# Reading an antibody interface on a Gordonia YchJ-like protein

The target, a YchJ-like middle NTF2-like domain-containing protein from an unclassified Gordonia (possibly one domain of it): MGNVMNTQQTYRCPCTSGLVFDDCCRPILTGHKRAVTAESLVRTRFCAHVVRDYDYLLQTWHPVTRPVTLDLPARRFWYWLDIDAVVGGGPQEDTGSVAYTAYRRDGQEHASISELAHLERYHGWWVYRSGEAMGD

The starting antibody Fv: VH: QVQLQESGPGLVKPSETLSLTCAVSGYSIGDGYYLGWIRQPPGKGLEWIGSILVSVYANYNPSLKSRVTISVDTSKNQFSLKLSSVTAADTAVYYCAGESLDEGGEENWGQGTLVTVSS VL: QSVLTQPPSVSAAPGQKVTISCSGSSSNIGLYPVSWYQQLPGTAPKRLIYDNSYRPSGIPDRFSGSKSGTSATLGITGLQTGDEADYYCGTSESMNPAVFGGGTKLEIK

The two are predicted to dock like this:
């Protein structure tokens, strides 16, 4: 890609919402705002993978299912997210499910993962509880 | 081989803006390329200034964030640093560095350029 | 004040081995990959170790890295006079994506 990328503070959100990062996931990543819905949490956790914000991933993981450590490959670059379906997880609800497909490169090899994520509120905050592979 | 080279004025007056450019050769910078600026005051350790994952995200050292801008020009294969309102405390050797996430483990540094802030 | 603590200096004789420690916390070394850098006098830093223990192409296997808990260690065996340099550990934090140790001067006596 030969076009000029101005890297001032107007990046598009990595979660592929089409919004500017500062108006989408960045405030949630930095703790200025909370994710209001389960979908918003999934989008923000995807952004955390993109920018390698492992603290955010652990902080938004339900304590019962939270891994002790993250062993994420150094050459993994996430570049696209499709939200395939959302069930529940609204602003007034306590549980929700989000089916998504996330696309990545491991070095130069492309891959994707599809997951049905289960999310719930923990002390008022949306957190990731668990997920099931959806073999697409 | 990938090579990085800093350029810019070696002397900057207090209160002015320090401006440096890093030219990258041997590799085309684009999505997934990680670029950064690091400085080292004479006789002292390394201090990270800021980094950018091209087309994705930029982040800055909180102590410098209000004064720092990093810009990328992929058509020229270059990136830049601007540090505003400089003082003598900003005198340092400035390094640019880069790493492609496609090329695991390889990080390339420029040779460094001394910038002196003095009246 | 560096977030990552390294000894100010270490020394050893040619042919011997040395280890250099880097102490951090659960929010940096305990969570993020550690890199090690060599800075020879008058030159730019060069990465010796990434992702805790891996060597970039061209780095000899007498350089090694490891991490345990919130501490990391650089090992250098078969010391040569050309290894006399400053050595820095580096890692990330969520709110500060890159942090460096204060550096360790290796003297070859």
């Amino acid at each position: 890609m030969g076009n000029v990328m101005n890297t001032q503070q107007t990046y598009r959100c990595p979660c592929t919402s089409g919004l500017v990062f500062d108006d989408c996931c960045r405030p949630i990543l930095t703790g200025h705002k909370r994710a209001v819905t389960a979908e918003s949490l999934v989008r923000t956790r995807f952004c955390a993978h993109v920018v390698r914000d492992y603290d955010y991933l652990l902080q938004t993981w339900h304590p019962v299912t939270r891994p002790v450590t993250l062993d994420l490959p150094a050459r993994r670059f996430w570049y696209w997210l499709d939200i395939d379906a959302v069930v529940g997880g609204g602003p007034q609800e306590d549980t929700g499910s989000v089916a998504y497909t996330a696309y990545r490169r491991d070095g130069q090899e492309h891959a994707s993962i599809s997951e049905l994520a289960h999310l719930e509120r923990y002390h008022g905050w949306w957190v990731y509880r668990s997920g099931e592979a959806m073999g697409d | 081989q990938v090579q990085l080279q800093e350029s810019g004025p070696g002397l900057v007056k207090p209160s002015e803006t320090l401006s440096l450019t890093c030219a990258v050769s041997g590799y085309s910078i684009g999505d997934g390329y990680y670029l950064g600026w690091i400085r080292q005051p004479p006789g002292k350790g390394l201090e990270w200034i800021g980094s950018i994952l091209v087309s994705v995200y930029a982040n800055y050292n909180p102590s410098l964030k209000s004064r720092v801008t990093i810009s990328v020009d992929t058509s020229k294969n270059q990136f830049s640093l601007k540090l505003s309102s400089v003082t003598a405390a900003d005198t340092a050797v400035y390094y640019c560095a880069g790493e492609s996430l496609d090329e695991g483990g390889e990080e390339n540094w420029g040779q460094g350029t001394l910038v002196t802030v003095s009246s | 004040q560096s977030v990552l603590t390294q000894p100010p200096s270490v020394s050893a004789a040619p042919g011997q081995k040395v280890t250099i420690s880097c102490s951090g916390s659960s929010s940096n070394i305990g969570l993020y990959p550690v890199s090690w850098y060599q800075q020879l006098p008058g030159t730019a830093p060069k990465r010796l170790i990434y992702d805790n223990s891996y060597r970039p192409s061209g780095i000899p296997d007498r350089f090694s890295g490891s991490k345990s808990g919130t501490s990391a260690t650089l090992g250098i065996t078969g010391l040569q006079t050309g290894d006399e340099a400053d050595y820095y550990c580096g890692t990330s934090e969520s709110m500060n994506p890159a942090v460096f140790g204060g550096g360790t001067k290796l003297e070859i006596k």

The site spans helical residues such as F21, R26, V51, Y54 and D55, strand residues F77 and R105, and loop residues including D53 and R75. Numbering runs sequentially along each chain, with no antibody scheme. Binder residues carry a VH or VL label, and unlabelled residues are the target's.

Every structure and binding effect here is computed, not measured. Each design is built on and compared with the reference, the best design up to that point.

## CDR-L1 and CDR-H2

Problem: Is VL Y32A predicted to bind more strongly or more weakly than the starting design?

Solution: Much more weakly. The CDR-L1 tyrosine rests against Y54 and hydrogen bonds to the backbone of Y54 and D55. Alanine has neither ring nor hydroxyl, and no reliable binding pose emerges.

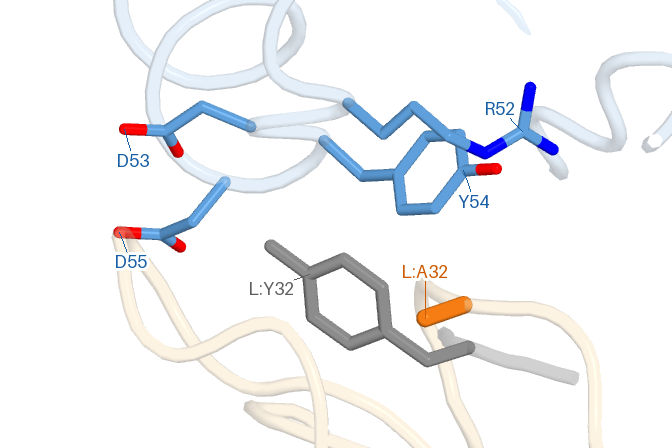
VL Y32A beside R52, D53, Y54 and D55, with the old side chain gray, the new one orange and target residues blue. Throughout, dashed lines are the polar contacts of just the one model drawn; the discussion ignores those that don't recur across predictions.

Problem: Would VH Y57E make a stronger or weaker candidate?

Solution: Far weaker, the prediction says. This CDR-H2 tyrosine lies against F21, R26 and V51, and with glutamate the complex cannot be placed confidently. A negative charge might suit R26, but probably cannot replace a broad ring against two hydrophobic neighbours.

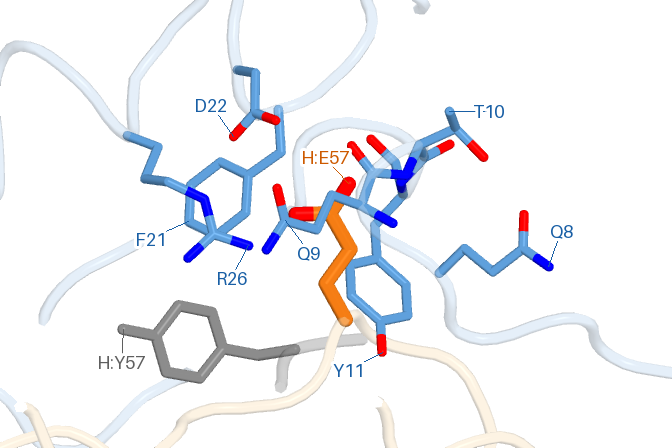
VH Y57E, laid onto the earlier design's pose, near Y11, F21 and R26.

Problem: Does VH Y60F leave predicted binding better or worse?

Solution: Neither; it looks about equal. The tyrosine only grazes T7, and phenylalanine makes no lasting contact, so this hydroxyl appears dispensable.

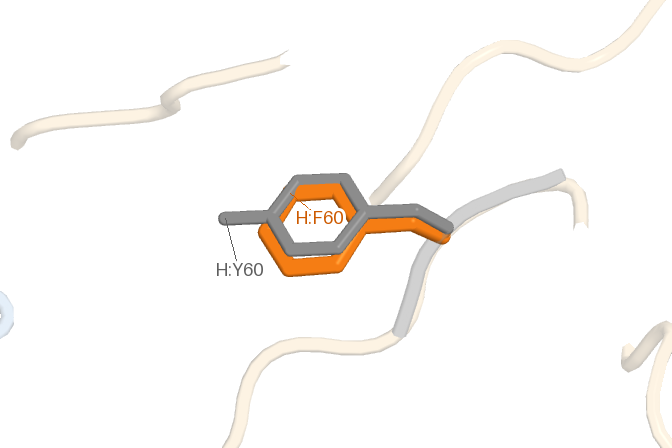
VH Y60F, with the old binder laid onto the new pose and no target residue close enough to draw.

Problem: Is VH A58P a predicted improvement?

Solution: No, it is a step backward. Alanine merely brushes T7, Y11 and R26, yet the proline design has no dependable pose. Proline restricts the backbone and removes its amide hydrogen, which may disturb the loop holding VH Y57.

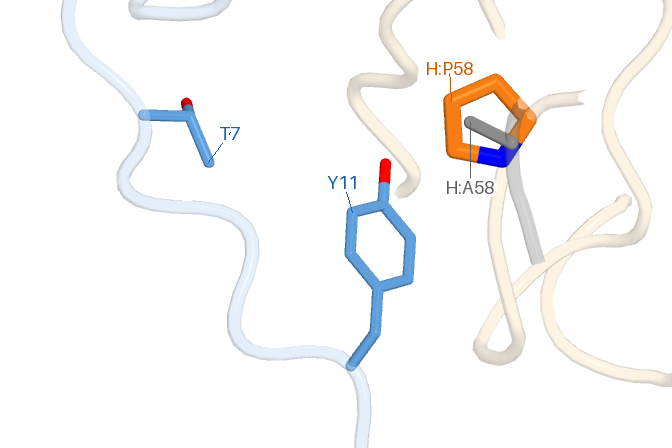
VH A58P near T7 and Y11.

## Around F77 and Y54

Problem: Where does VH D31L stand against the reference in predicted binding?

Solution: Ahead, and it becomes the reference. The CDR-H1 aspartate hardly reaches R105. Leucine settles against F77, and its backbone hydrogen bonds to R105. The pose shifts, and VH S100 and VH L101 gain backbone hydrogen bonds to R75. A hydrophobic side chain plausibly suits the F77 ring better than a carboxylate does.

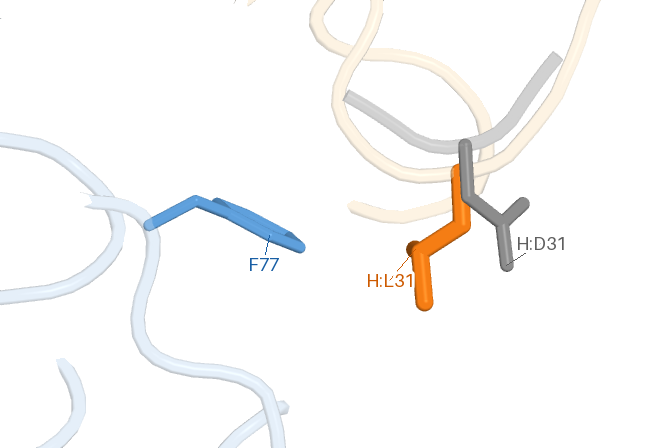
VH D31L beside F77.

Problem: Should we expect VL Y32S to bind worse than this new reference?

Solution: Yes, far worse. Here the tyrosine contacts Y54 and hydrogen bonds to the backbone of R52 and Y54. Serine offers a hydroxyl but, like alanine, gives no trustworthy pose. The ring's size and reach seem to be what counts.

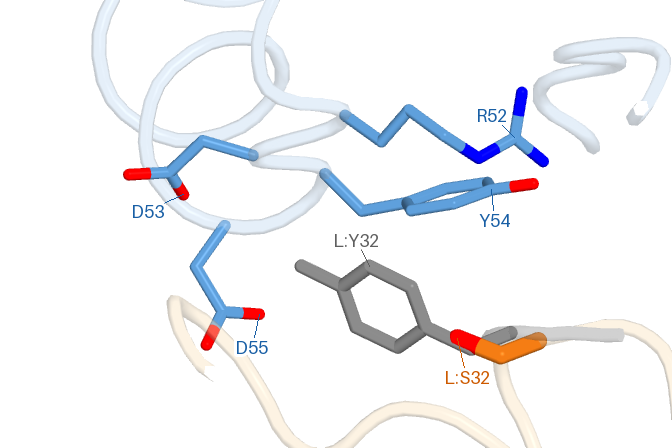
VL Y32S beside R52, D53, Y54 and D55.

Problem: Is VH L53I predicted to be a stronger or weaker binder?

Solution: Neither, it is about on par. Leucine skims V50 and F77, and isoleucine skims these plus V51. A backbone hydrogen bond from VH A58 to R26 goes, as does VL D51's contact with A74. Either aliphatic shape seems to fit this loose spot.

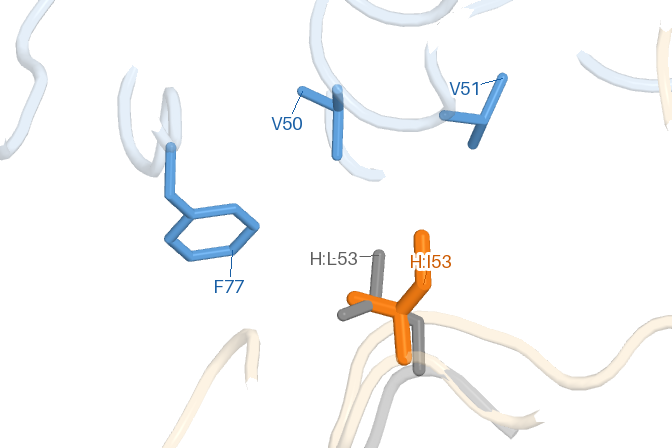
VH L53I near V50, V51 and F77.

## CDR-H3 and neighbouring CDR-H2

Problem: Would VH E99L be a stronger or weaker candidate?

Solution: It seems equivalent in the prediction. Glutamate forms a salt bridge with R75, whereas leucine holds no steady contact, and VL D51 leaves A74. The bridge may be worth little, since charged groups give up favorable hydration to pair.

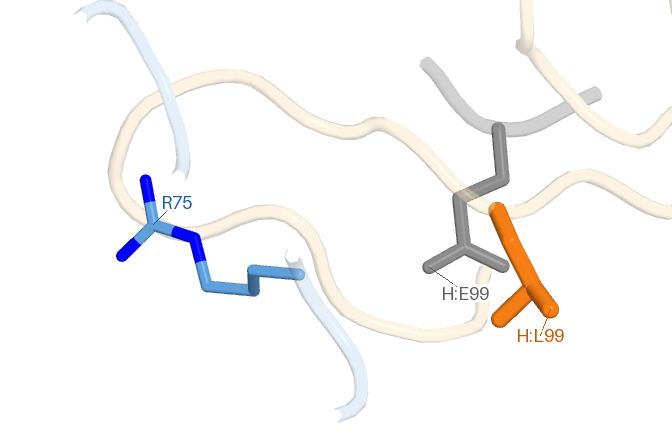
VH E99L near R75.

Problem: Does VH E103L make modelled binding better or worse?

Solution: Neither. A backbone hydrogen bond to R75 gives way to a glancing touch. VL P33 gains contact with Y54 and VL Y50 with A74, while VL D51 loses A74 and VL Y32 loses its bonds to the R52 and Y54 backbone. These changes may offset each other.

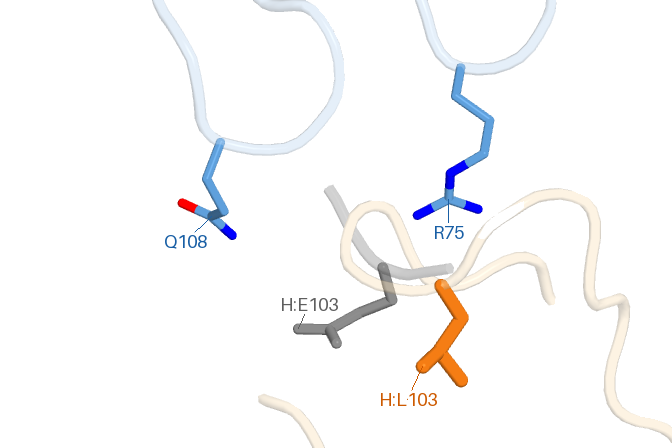
VH E103L near R75 and Q108.

Problem: Does VH V56F improve on the reference in the prediction?

Solution: No, it is a large step backward. The CDR-H2 valine sits against P14, and phenylalanine adds V50 and F77. But the pose moves, breaking the backbone hydrogen bonds of VH S100 and VH L101 to R75 and the bond from VL Y32 to R52. The ring probably wins its contacts by displacing the rest of the interface.

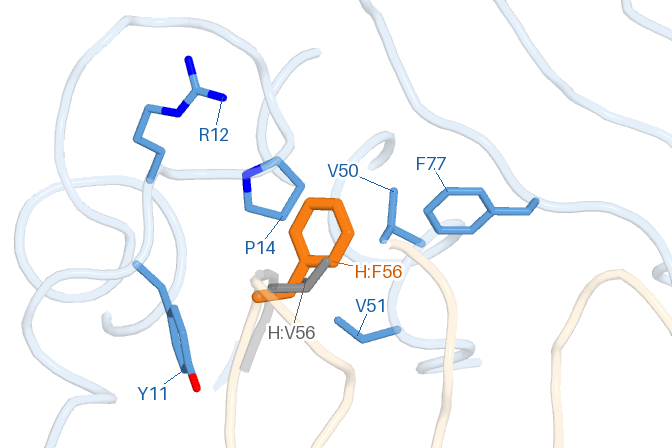
VH V56F among P14, V50, V51 and F77.

Problem: Where does the prediction place VH S100A?

Solution: Level with the reference. This position and VH L101 lose their backbone hydrogen bonds to R75, and VL Y32 loses its bond to R52. VH D102 perhaps compensates, gaining contact with R105 and G107 and a backbone-to-backbone hydrogen bond with G107.

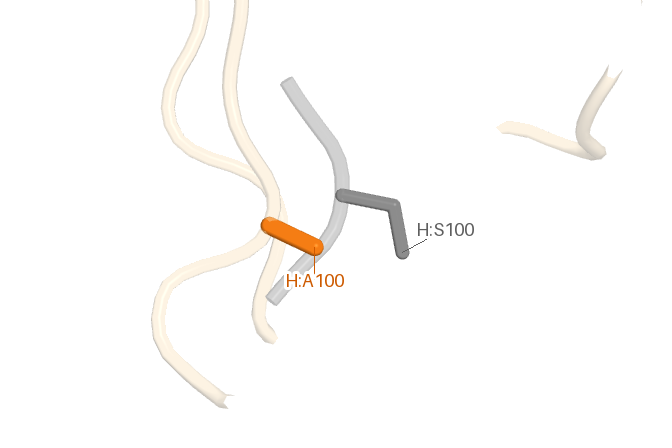
VH S100A, with no target residue close enough to draw.

Problem: Should VH E103D be expected to bind worse?

Solution: No, about the same. The shorter acid only grazes R75, losing the backbone hydrogen bond. VH A58's bond to R26, VH L101's bond to R75 and VL D51's contact with A74 also go. With leucine tolerated too, VH position 103 seems undemanding.

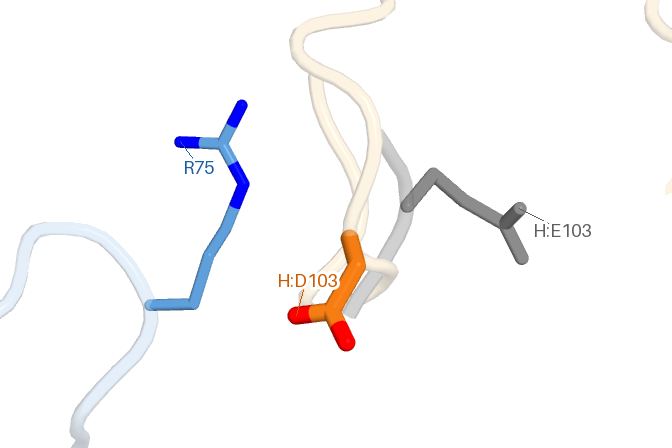
VH E103D near R75, with the old binder laid onto the new pose.

## The light and heavy sides of the interface

Problem: Is VL S94K predicted to bind more strongly or more weakly?

Solution: More strongly, and it is carried forward alongside VH D31L. The CDR-L3 serine hydrogen bonds to D53 and lies against D55. Lysine keeps the D55 contact, forms a salt bridge with D53 and reaches the backbone of L29. VL Y32 trades its bond to R52 for one to D55. A long, positive side chain appears well matched to this acidic patch.

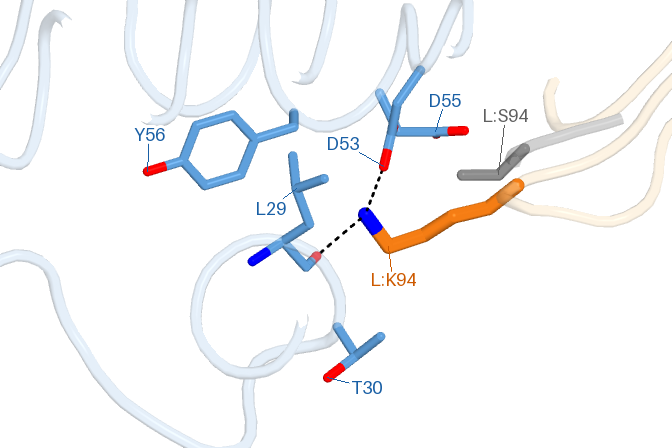
VL S94K among L29, T30, D53, D55 and Y56.

Problem: Would VH G32D be a stronger or weaker candidate?

Solution: Weaker, by the prediction. The CDR-H1 glycine lightly touches F77 and R105, while aspartate only brushes R105 and forms no salt bridge. The pose shifts, VH L31 comes off F77, and VH S100 loses its bond to R75. A side chain here may crowd or reshape the loop.

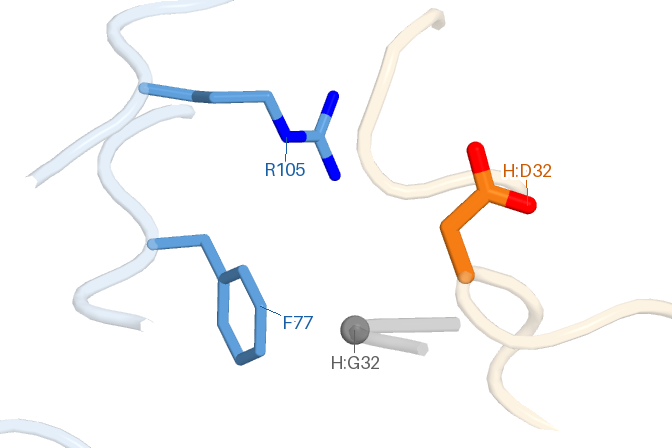
VH G32D near F77 and R105.

Problem: Does VH S55G leave predicted binding better or worse?

Solution: Better, so it joins the reference. Serine and glycine both just graze Y11, so the local contacts do not explain the gain. As the pose shifts, VH V56 meets V50 and VH E106 meets R75, though VL Y32 loses its bond to the Y54 backbone. Glycine may let CDR-H2 settle more comfortably.

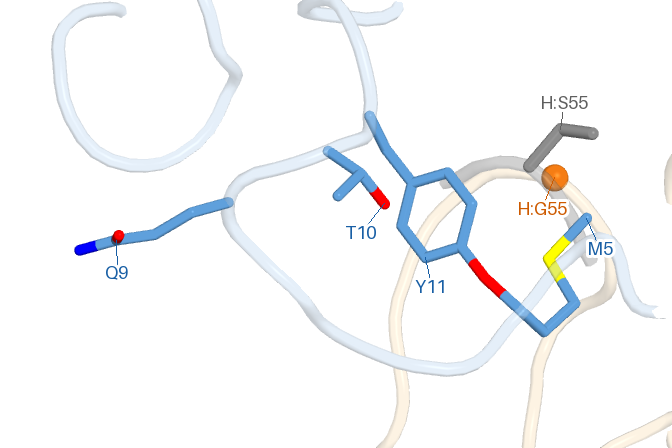
VH S55G near M5, Q9, T10 and Y11.

Problem: Is the reversion VL K94S a predicted improvement?

Solution: No, it is a large setback. Serine hydrogen bonds to D53 but gives up the salt bridge, the L29 bond and the D55 contact. In the shifted pose, VH S100 and VH E106 lose R75, and VH L101 loses its packing against R105. New contacts from VH L31, VL Y32 and VL M95 apparently cannot compensate, which reinforces the case for lysine.

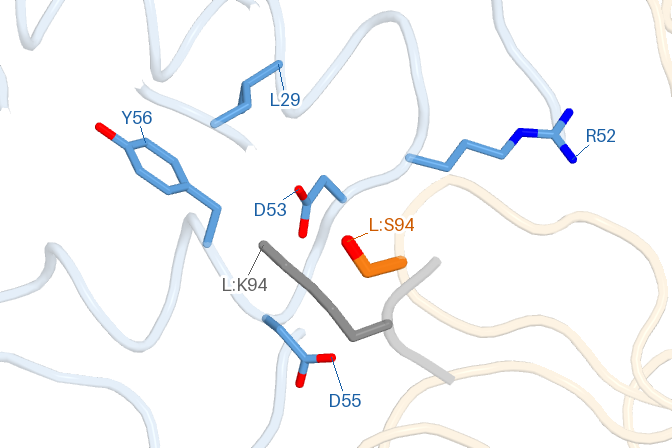
VL K94S near L29, D53 and D55.

Problem: Where does VL P33R stand in predicted binding?

Solution: Far behind the reference. The CDR-L1 proline rests against Y54. Arginine instead forms a salt bridge with D71 and hydrogen bonds to the L70 backbone. VH Y60 gains T7, but VH E99, VH S100 and VH E106 lose contacts with R75. The new bridge likely cannot repay those losses, and proline may also help shape the loop.

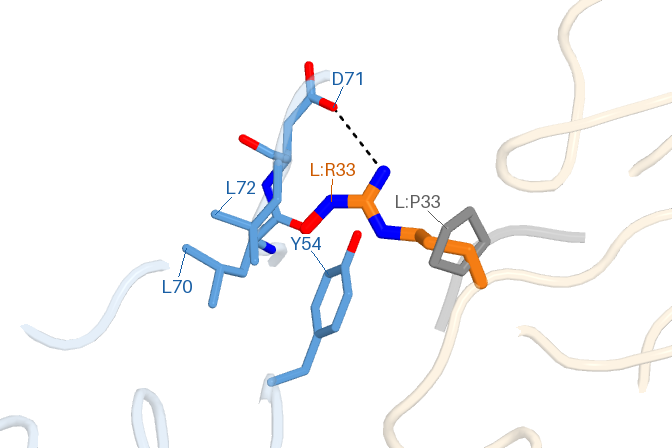
VL P33R near Y54, L70, D71 and L72.

## What the target wants

The best design combines VH D31L, VH S55G and VL S94K, and is predicted to bind far better than the start, with a confidently modelled interface.

Its sequence: VH: QVQLQESGPGLVKPSETLSLTCAVSGYSIGLGYYLGWIRQPPGKGLEWIGSILVGVYANYNPSLKSRVTISVDTSKNQFSLKLSSVTAADTAVYYCAGESLDEGGEENWGQGTLVTVSS VL: QSVLTQPPSVSAAPGQKVTISCSGSSSNIGLYPVSWYQQLPGTAPKRLIYDNSYRPSGIPDRFSGSKSGTSATLGITGLQTGDEADYYCGTSEKMNPAVFGGGTKLEIK

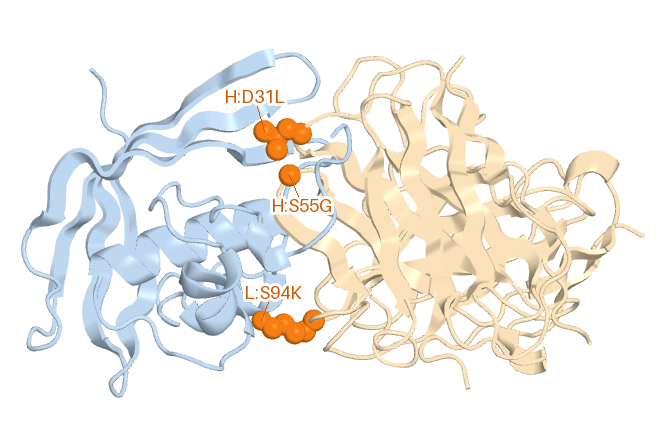
The whole final complex, with the target pale blue, the binder pale orange and side chains that differ from the start as orange spheres.

The predictions favor two tyrosines as anchors, VL Y32 against Y54 and VH Y57 against F21, R26 and V51. They also favor a hydrophobic leucine at VH 31 for F77, a long, positive lysine at VL 94 for D53 and D55, and proline at VL 33 beside Y54. Compact residues do best near the heavy-chain contacts, with glycine at VH 32 and VH 55, alanine at VH 58 and valine at VH 56.

CDR-H3 engages R75 and R105 through backbone hydrogen bonds, packing by VH L101, and salt bridges from VH D102 and VH E106. It tolerates the single substitutions tried at VH 99, 100 and 103, though none helps.

The predictions argue against stripping either anchor of its ring, shortening VL K94 to serine, or placing proline at VH 58 or aspartate at VH 32. They also disfavor large side chains at VH 56 and VL 33, where new local contacts come at the expense of the hold on R75.